Mutating a minibinder against Sm D2

Target sequence: MVDAKIQELLSKPRSELTEYEVSQVEEHELTTGPLSILQTAVRSRTQVLISCRNNRKILARVKAFDRHCNMVLENAKEMWTETPRLANGAQGRKVNKDRFISKLFLRGDSVILVLLS

Starting binder, 74 residues: MKEYPKEVEEAILEHLDELLDLAEFLGISVEELLSMPMVVKSKRGRKLYALEGYKLSDEAMEEVKRRAKEREKQ

Predicted structure:
């Protein structure tokens, strides 16, 4: 249940809040908003599947994140497909590619969605 | 079960091609994918939406099915 003080803080721009008030809003966001789904994954050390704008999918454990979905990932498996062009100009068969990245910083502006287990 | 707020439904439809691609990648139906917890960013990246605990309206689900069927014709 959200108290009236938090609702008042949420109605204001961040620039109007004290540092203490910002910390209260951020804690509320981590416990009640969409970010709570990511916080659960971090606490439980479960893998997530991240769909990115560059046609890449990343399976990884999230070590840390922020409100913009910037993420520090561990043991990341980056996966994608390529469709080569044949000599006759036709599309060839799709080829699955992947690579392993032990630690990865992922910019939030690359993130389309994050799927949990 | 309540329907998603219209804003969330619009975000799902805006990303529908990516959701269909992900469902194909995982080998599950788009309906099954939409039942799984996920966080989706708006197209402009300014908002986050949680997809869990709600359902699409009948109109939105029909649009999802229609676009899934069109994708299969490729």
């Amino acid at each position: 249940m959200v108290d009236a003080k938090i609702q008042e803080l949420l109605s204001k721009p961040r620039s109007e809040l004290t540092e203490y008030e910002v910390s209260q809003v951020e804690e509320h966001e981590l416990t009640t908003g969409p970010l709570s789904i990511l916080q659960t994954a971090v606490r439980s050390r479960t893998q997530v599947l991240i769909s990115c704008r560059n046609n890449r999918k990343i399976l990884a454990r999230v070590k840390a994140f922020d409100r913009h979905c910037n993420m520090v990932l561990e043991n990341a498996k980056e996966m994608w497909t390529e469709t080569p062009r044949l000599a006759n100009g036709a599309q060839g068969r799709k080829v699955n590619k992947d690579r392993f990245i032990s630690k990865l910083f992922l910019r939030g502006d690359s993130v389309i969605l994050v799927l949990l287990s | 079960m309540k329907e998603y707020p219209k804003e969330v439904e619009e975000a799902i439809l805006e990303h529908l091609d990516e959701l269909l691609d992900l469902a194909e990648f995982l080998g599950i139906s788009v309906e099954e994918l939409l039942s799984m917890p996920m966080v989706v960013k708006s197209k402009r990246g300014r908002k986050l939406y949680a997809l869990e605990g709600y359902k699409l309206s009948d109109e939105a689900m029909e649009e999802v099915k229609r676009r899934a069927k069109e994708r299969e014709k490729q």

The target was small nuclear ribonucleoprotein Sm D2 from Didymellaceae. Its site included strand residues Leu49, Lys57 and Ile112 through Leu116, and a helical patch around Pro34. The binder laid its first helix across the strands, paired its own first strand with the target's backbone, and reached Pro34 with its second strand. All structures and binding effects here came from computation, not experiment.

The first candidate, Leu48Ile, improved the modelled interface. On the binder's second strand, leucine had touched target Pro34, Leu35 and Cys69, whereas isoleucine kept only Pro34 and Leu35. The contacts did not explain the gain, though isoleucine's preference for strands may have helped. This became the baseline.

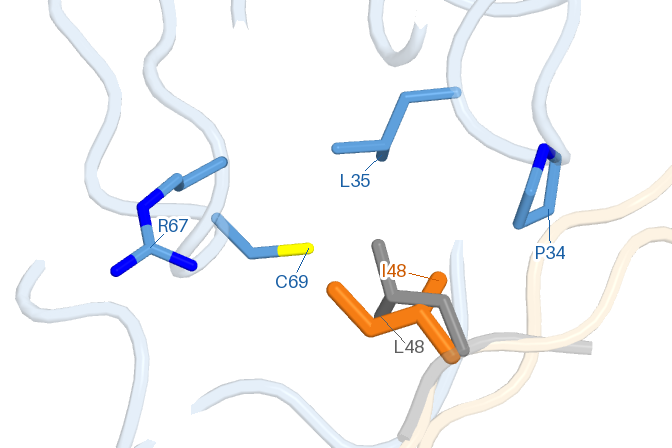
Leu48Ile near target Pro34, Leu35 and Cys69, with the old side chain gray, the new one orange and target residues blue. Dashes in these pictures mark polar contacts in a single prediction; only those that persist from model to model count as bonds in the text.

Val39Met was predicted to impair binding and was dropped. This first-strand position kept its backbone hydrogen bond with target Val114, but the longer side chain left Ile37 for Leu38 and Val114, perhaps a poorer fit in these surroundings.

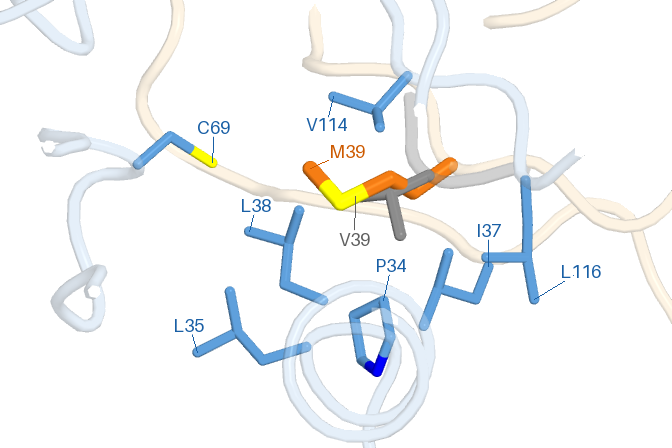
Val39Met among target Ile37, Leu38 and Val114.

With Asp21Asn + Phe25Tyr + Met38Lys, the modelled interface deteriorated sharply. In the first helix, neutral Asn21 traded a salt bridge with target Lys57 for a hydrogen bond to Asn55, while Tyr25 kept phenylalanine's contacts. Lys38 brought a charge against hydrophobic target Leu115. Either charge change could have been costly, and the baseline stood.

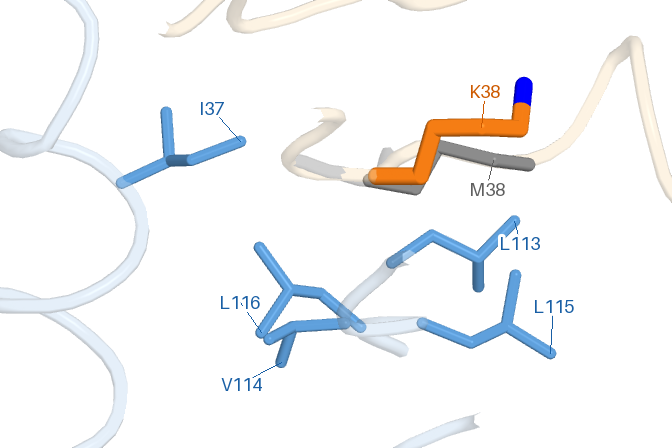
Met38Lys beside target Leu113 and Leu115.

Lys47Pro was predicted to weaken binding. Neither side chain made steady target contact, but binder Ile48 lost target Pro34 and binder Lys43 lost its hydrogen bond to Arg53. Proline, which lacks a backbone NH, may have distorted the second strand. It was not kept.

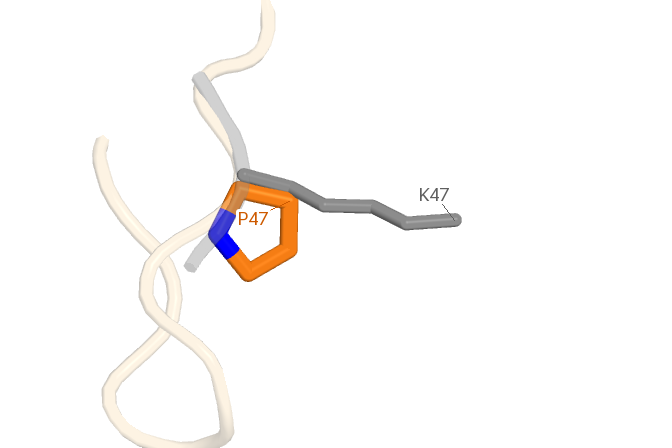
Lys47Pro, with no target residue close enough to draw.

Leu19Phe + Phe25Leu + Met38Phe left the modelled interface about the same, and the baseline was retained. Phe19 still met target Leu113, Leu25 exchanged Lys57 for Leu49 while keeping Met79, and Phe38 added Leu113 to its Leu115 contact. This surface seemed to tolerate reshuffled hydrophobic side chains.

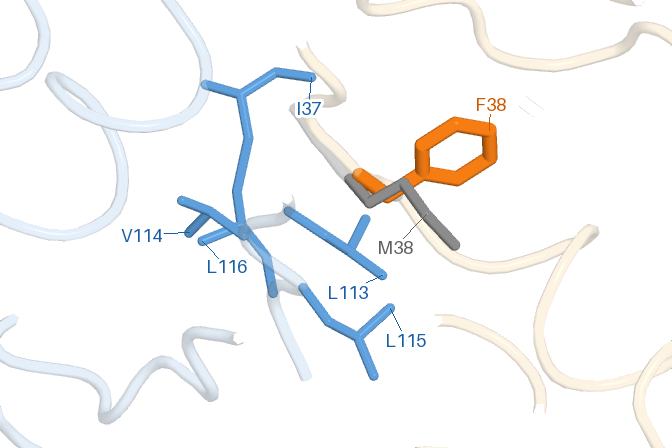
Met38Phe next to target Leu113 and Leu115.

Val39Met + Tyr49Lys + Ala50Val was predicted to improve binding and became the baseline. Met39 now spanned target Pro34, Ile37, Cys69 and Val114. Where tyrosine had only grazed Pro34, binder Lys49 lay along Gly33 and Pro34 and hydrogen-bonded to Ser36. Val50, in a loop, gave up alanine's Pro34 contact, while binder Lys47 reached Pro34 and Leu35. Since methionine alone had fared worse, the gain apparently required at least one accompanying mutation.

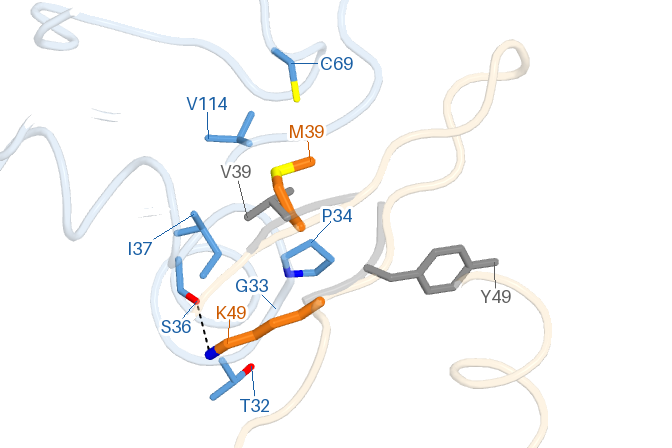
Val39Met and Tyr49Lys around target Pro34, Ser36, Ile37 and Val114.

Met39Val + Lys41Leu + Lys49Arg was predicted to impair binding severely and was set aside. No reliable binding pose emerged, so new contacts could not be read. Among the residues replaced was first-strand Lys41, which had touched target Cys69 and hydrogen-bonded to the Gly108 backbone. A leucine side chain cannot form such a bond.

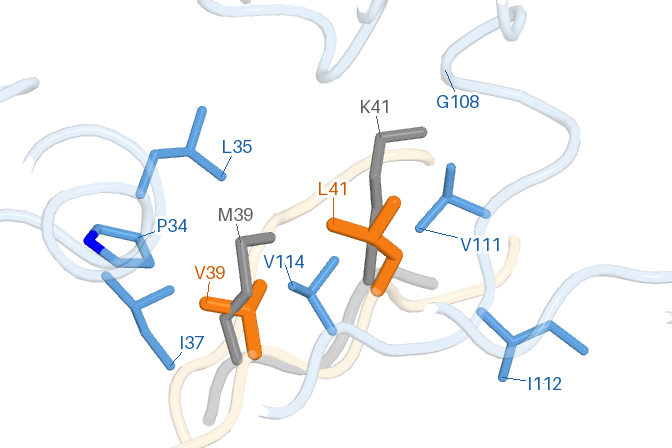
Met39Val and Lys41Leu near target Ile37, Gly108, Ile112 and Val114.

The modelled interface deteriorated greatly with Asp21Ser + Leu33Lys + Lys49Glu, leaving the binder's placement uncertain and the baseline unchanged. These mutations removed the charge facing target Lys57, made the second helix's contact with Leu115 charged, and reversed the charge beside Ser36. Their individual costs could not be separated.

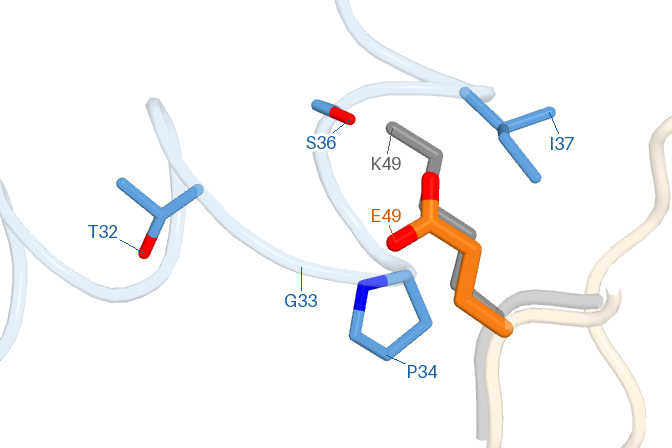
Lys49Glu by target Gly33, Pro34 and Ser36.

Met39Ile was predicted to weaken binding substantially and was discarded. Isoleucine kept target Pro34, Ile37 and Val114 but exchanged Cys69 for Leu38. Binder Pro37 also stopped packing against Leu116, and binder Lys49 against Gly33. With the neighbours it now had, position 39 seemed to suit a flexible, unbranched chain.

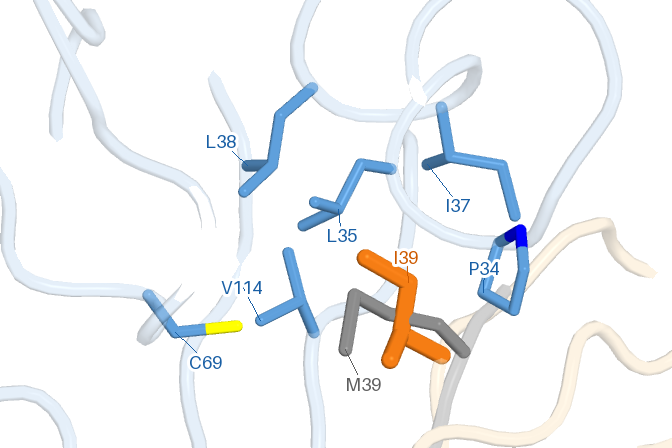
Met39Ile among target Pro34, Ile37, Leu38, Cys69 and Val114.

Leu22Tyr made the modelled interface much worse, so leucine stayed. From the first helix, it had nestled against target Leu49, Lys57 and Leu113. Tyrosine added Ser51, Leu115 and hydrogen bonds to the Leu49 and Ile50 backbone, but binder Asp21 lost its salt bridge. The larger ring may have displaced the helix.

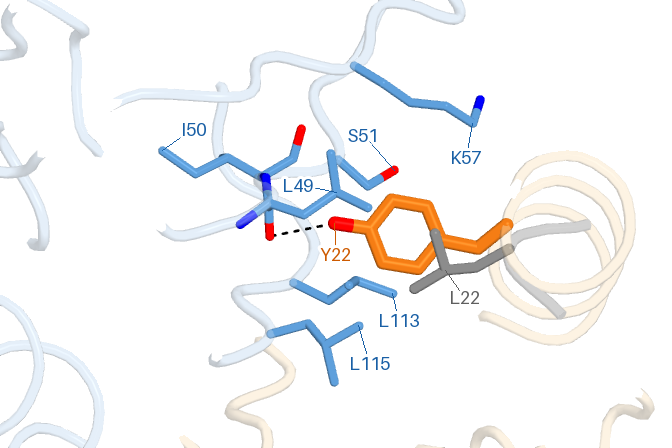
Leu22Tyr against target Leu49, Ile50, Ser51, Lys57 and Leu113.

For Leu33Phe + Lys43Ile + Lys49Ser, the prediction was a large impairment of binding, with no dependable pose. The original residues had contacted target Leu115, Arg53 and the Gly33 to Ser36 stretch, respectively. Phenylalanine might have crowded its site, or serine fallen short, but neither was tested alone. The baseline held.

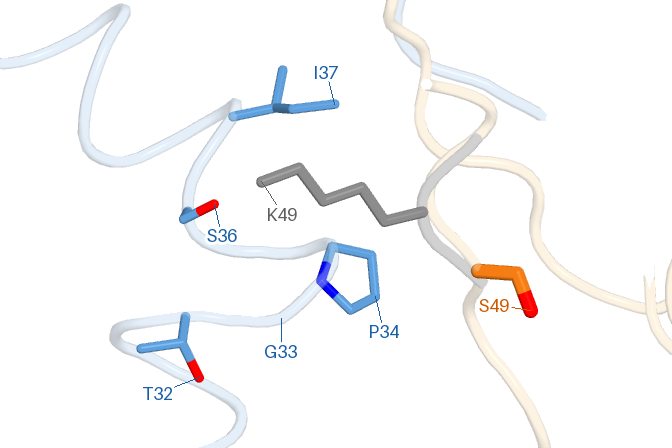
Lys49Ser near target Gly33, Pro34 and Ser36.

Val40Ile improved the modelled interface and was carried forward. Both side chains rested on target Leu113 from the binder's first strand. Isoleucine's extra carbon plausibly filled that hydrophobic contact better while preserving a branched shape suited to strands.

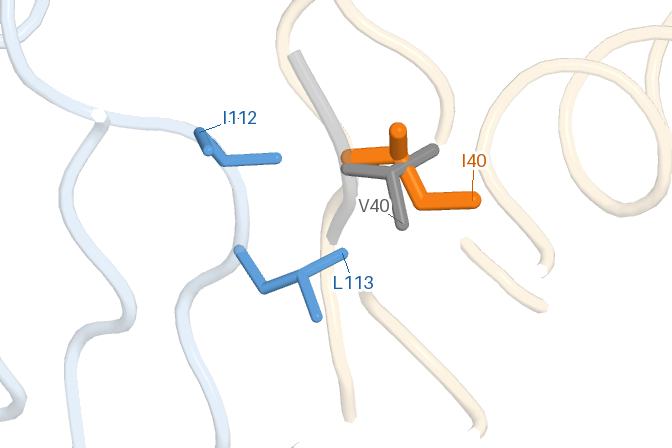
Val40Ile beside target Ile112 and Leu113.

Leu22Val + Leu33Asn + Lys47Gln was predicted to impair binding heavily and was not adopted. Shorter Val22 lost target Lys57, polar Asn33 scarcely reached Leu115, and Gln47 lost Leu35 while keeping a hydrogen bond to the Arg67 backbone. Binder Ile40 also left Leu113. Thinner packing overall was a likely cause.

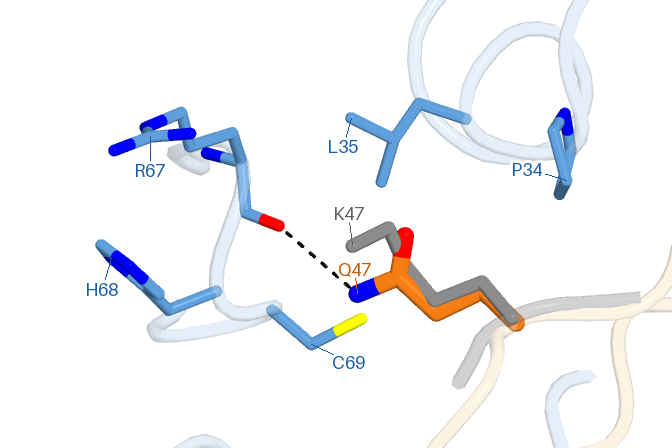
Lys47Gln near target Pro34, Leu35 and Arg67.

Under Phe25Gly + Pro37Asp + Lys41Gln, the modelled interface deteriorated markedly, and the baseline remained. Glycine surrendered the ring's contacts with target Leu49, Lys57 and Met79, and may have loosened the helix. Asp37, in a loop, kept proline's contacts with Leu116. Gln41 still hydrogen-bonded to the target backbone but no longer packed against Cys69 or Val111.

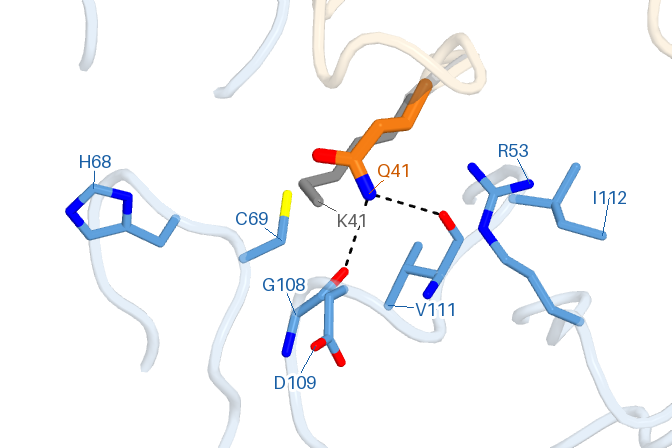
Lys41Gln among target Cys69, Gly108, Val111 and Ile112.

Leu26Ala was predicted to reduce binding greatly and was dropped. This first-helix leucine had covered target Leu49, which alanine could not steadily reach. Binder Lys41 and Lys43 also lost contact with Arg53, suggesting that the missing bulk affected how the whole binder sat.

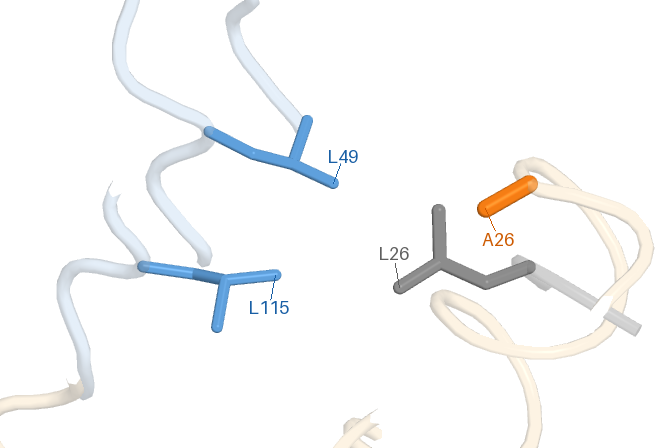
Leu26Ala facing target Leu49 and Leu115.

Lys47Met produced essentially no change in the modelled interface, and lysine was retained. Methionine kept target Pro34 and gained Cys69, but lost Leu35 and the hydrogen bond to the Arg67 backbone. These exchanges may have balanced, suggesting that the charge was dispensable.

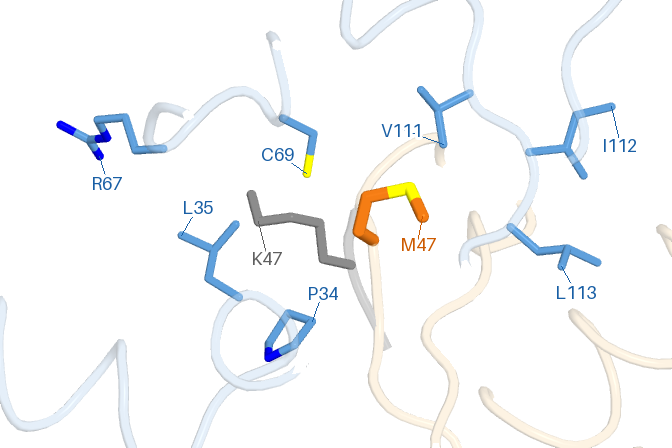
Lys47Met near target Pro34, Leu35, Arg67 and Cys69.

The best design carried Val39Met + Val40Ile + Leu48Ile + Tyr49Lys + Ala50Val. It had a confidently modelled interface and was predicted to bind far better than the starting binder.

Final sequence: MKEYPKEVEEAILEHLDELLDLAEFLGISVEELLSMPMMIKSKRGRKIKVLEGYKLSDEAMEEVKRRAKEREKQ

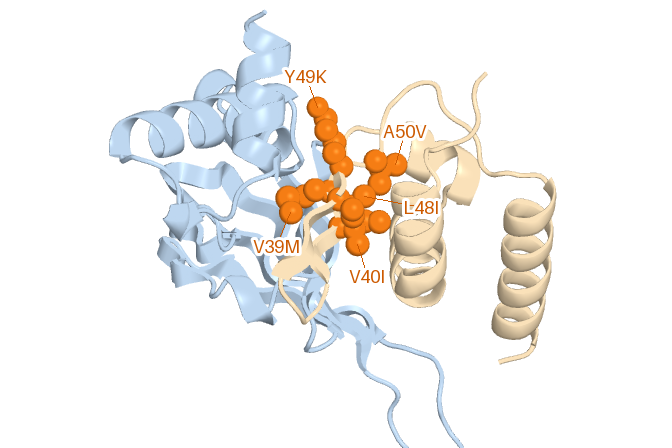
The final complex, with the target pale blue, the binder pale orange and side chains that differ from the start as orange spheres.

Overall, the predictions favored hydrophobic cover over target Leu49, Met79, Leu113 and Leu115, supplied by binder leucines 22, 26 and 33, isoleucine at 40, and sizeable nonpolar residues at 19, 25 and 38. Binder positions 37, 39 and 41 paired with the target backbone. Near target Pro34, the preferred arrangement was binder Ile48 with the combination of Met39, Lys49 and Val50, while position 47 accepted lysine or methionine. Binder Asp21, opposite target Lys57, and binder Lys41, reaching Gly108, appeared worth keeping, although neither was mutated alone.

The predictions disfavored tyrosine at binder position 22, alanine at 26, proline at 47, and isoleucine in place of Met39. Less certainly, since the evidence came from combined mutations, they argued against glycine at 25 and against polar or charged side chains facing target Leu115.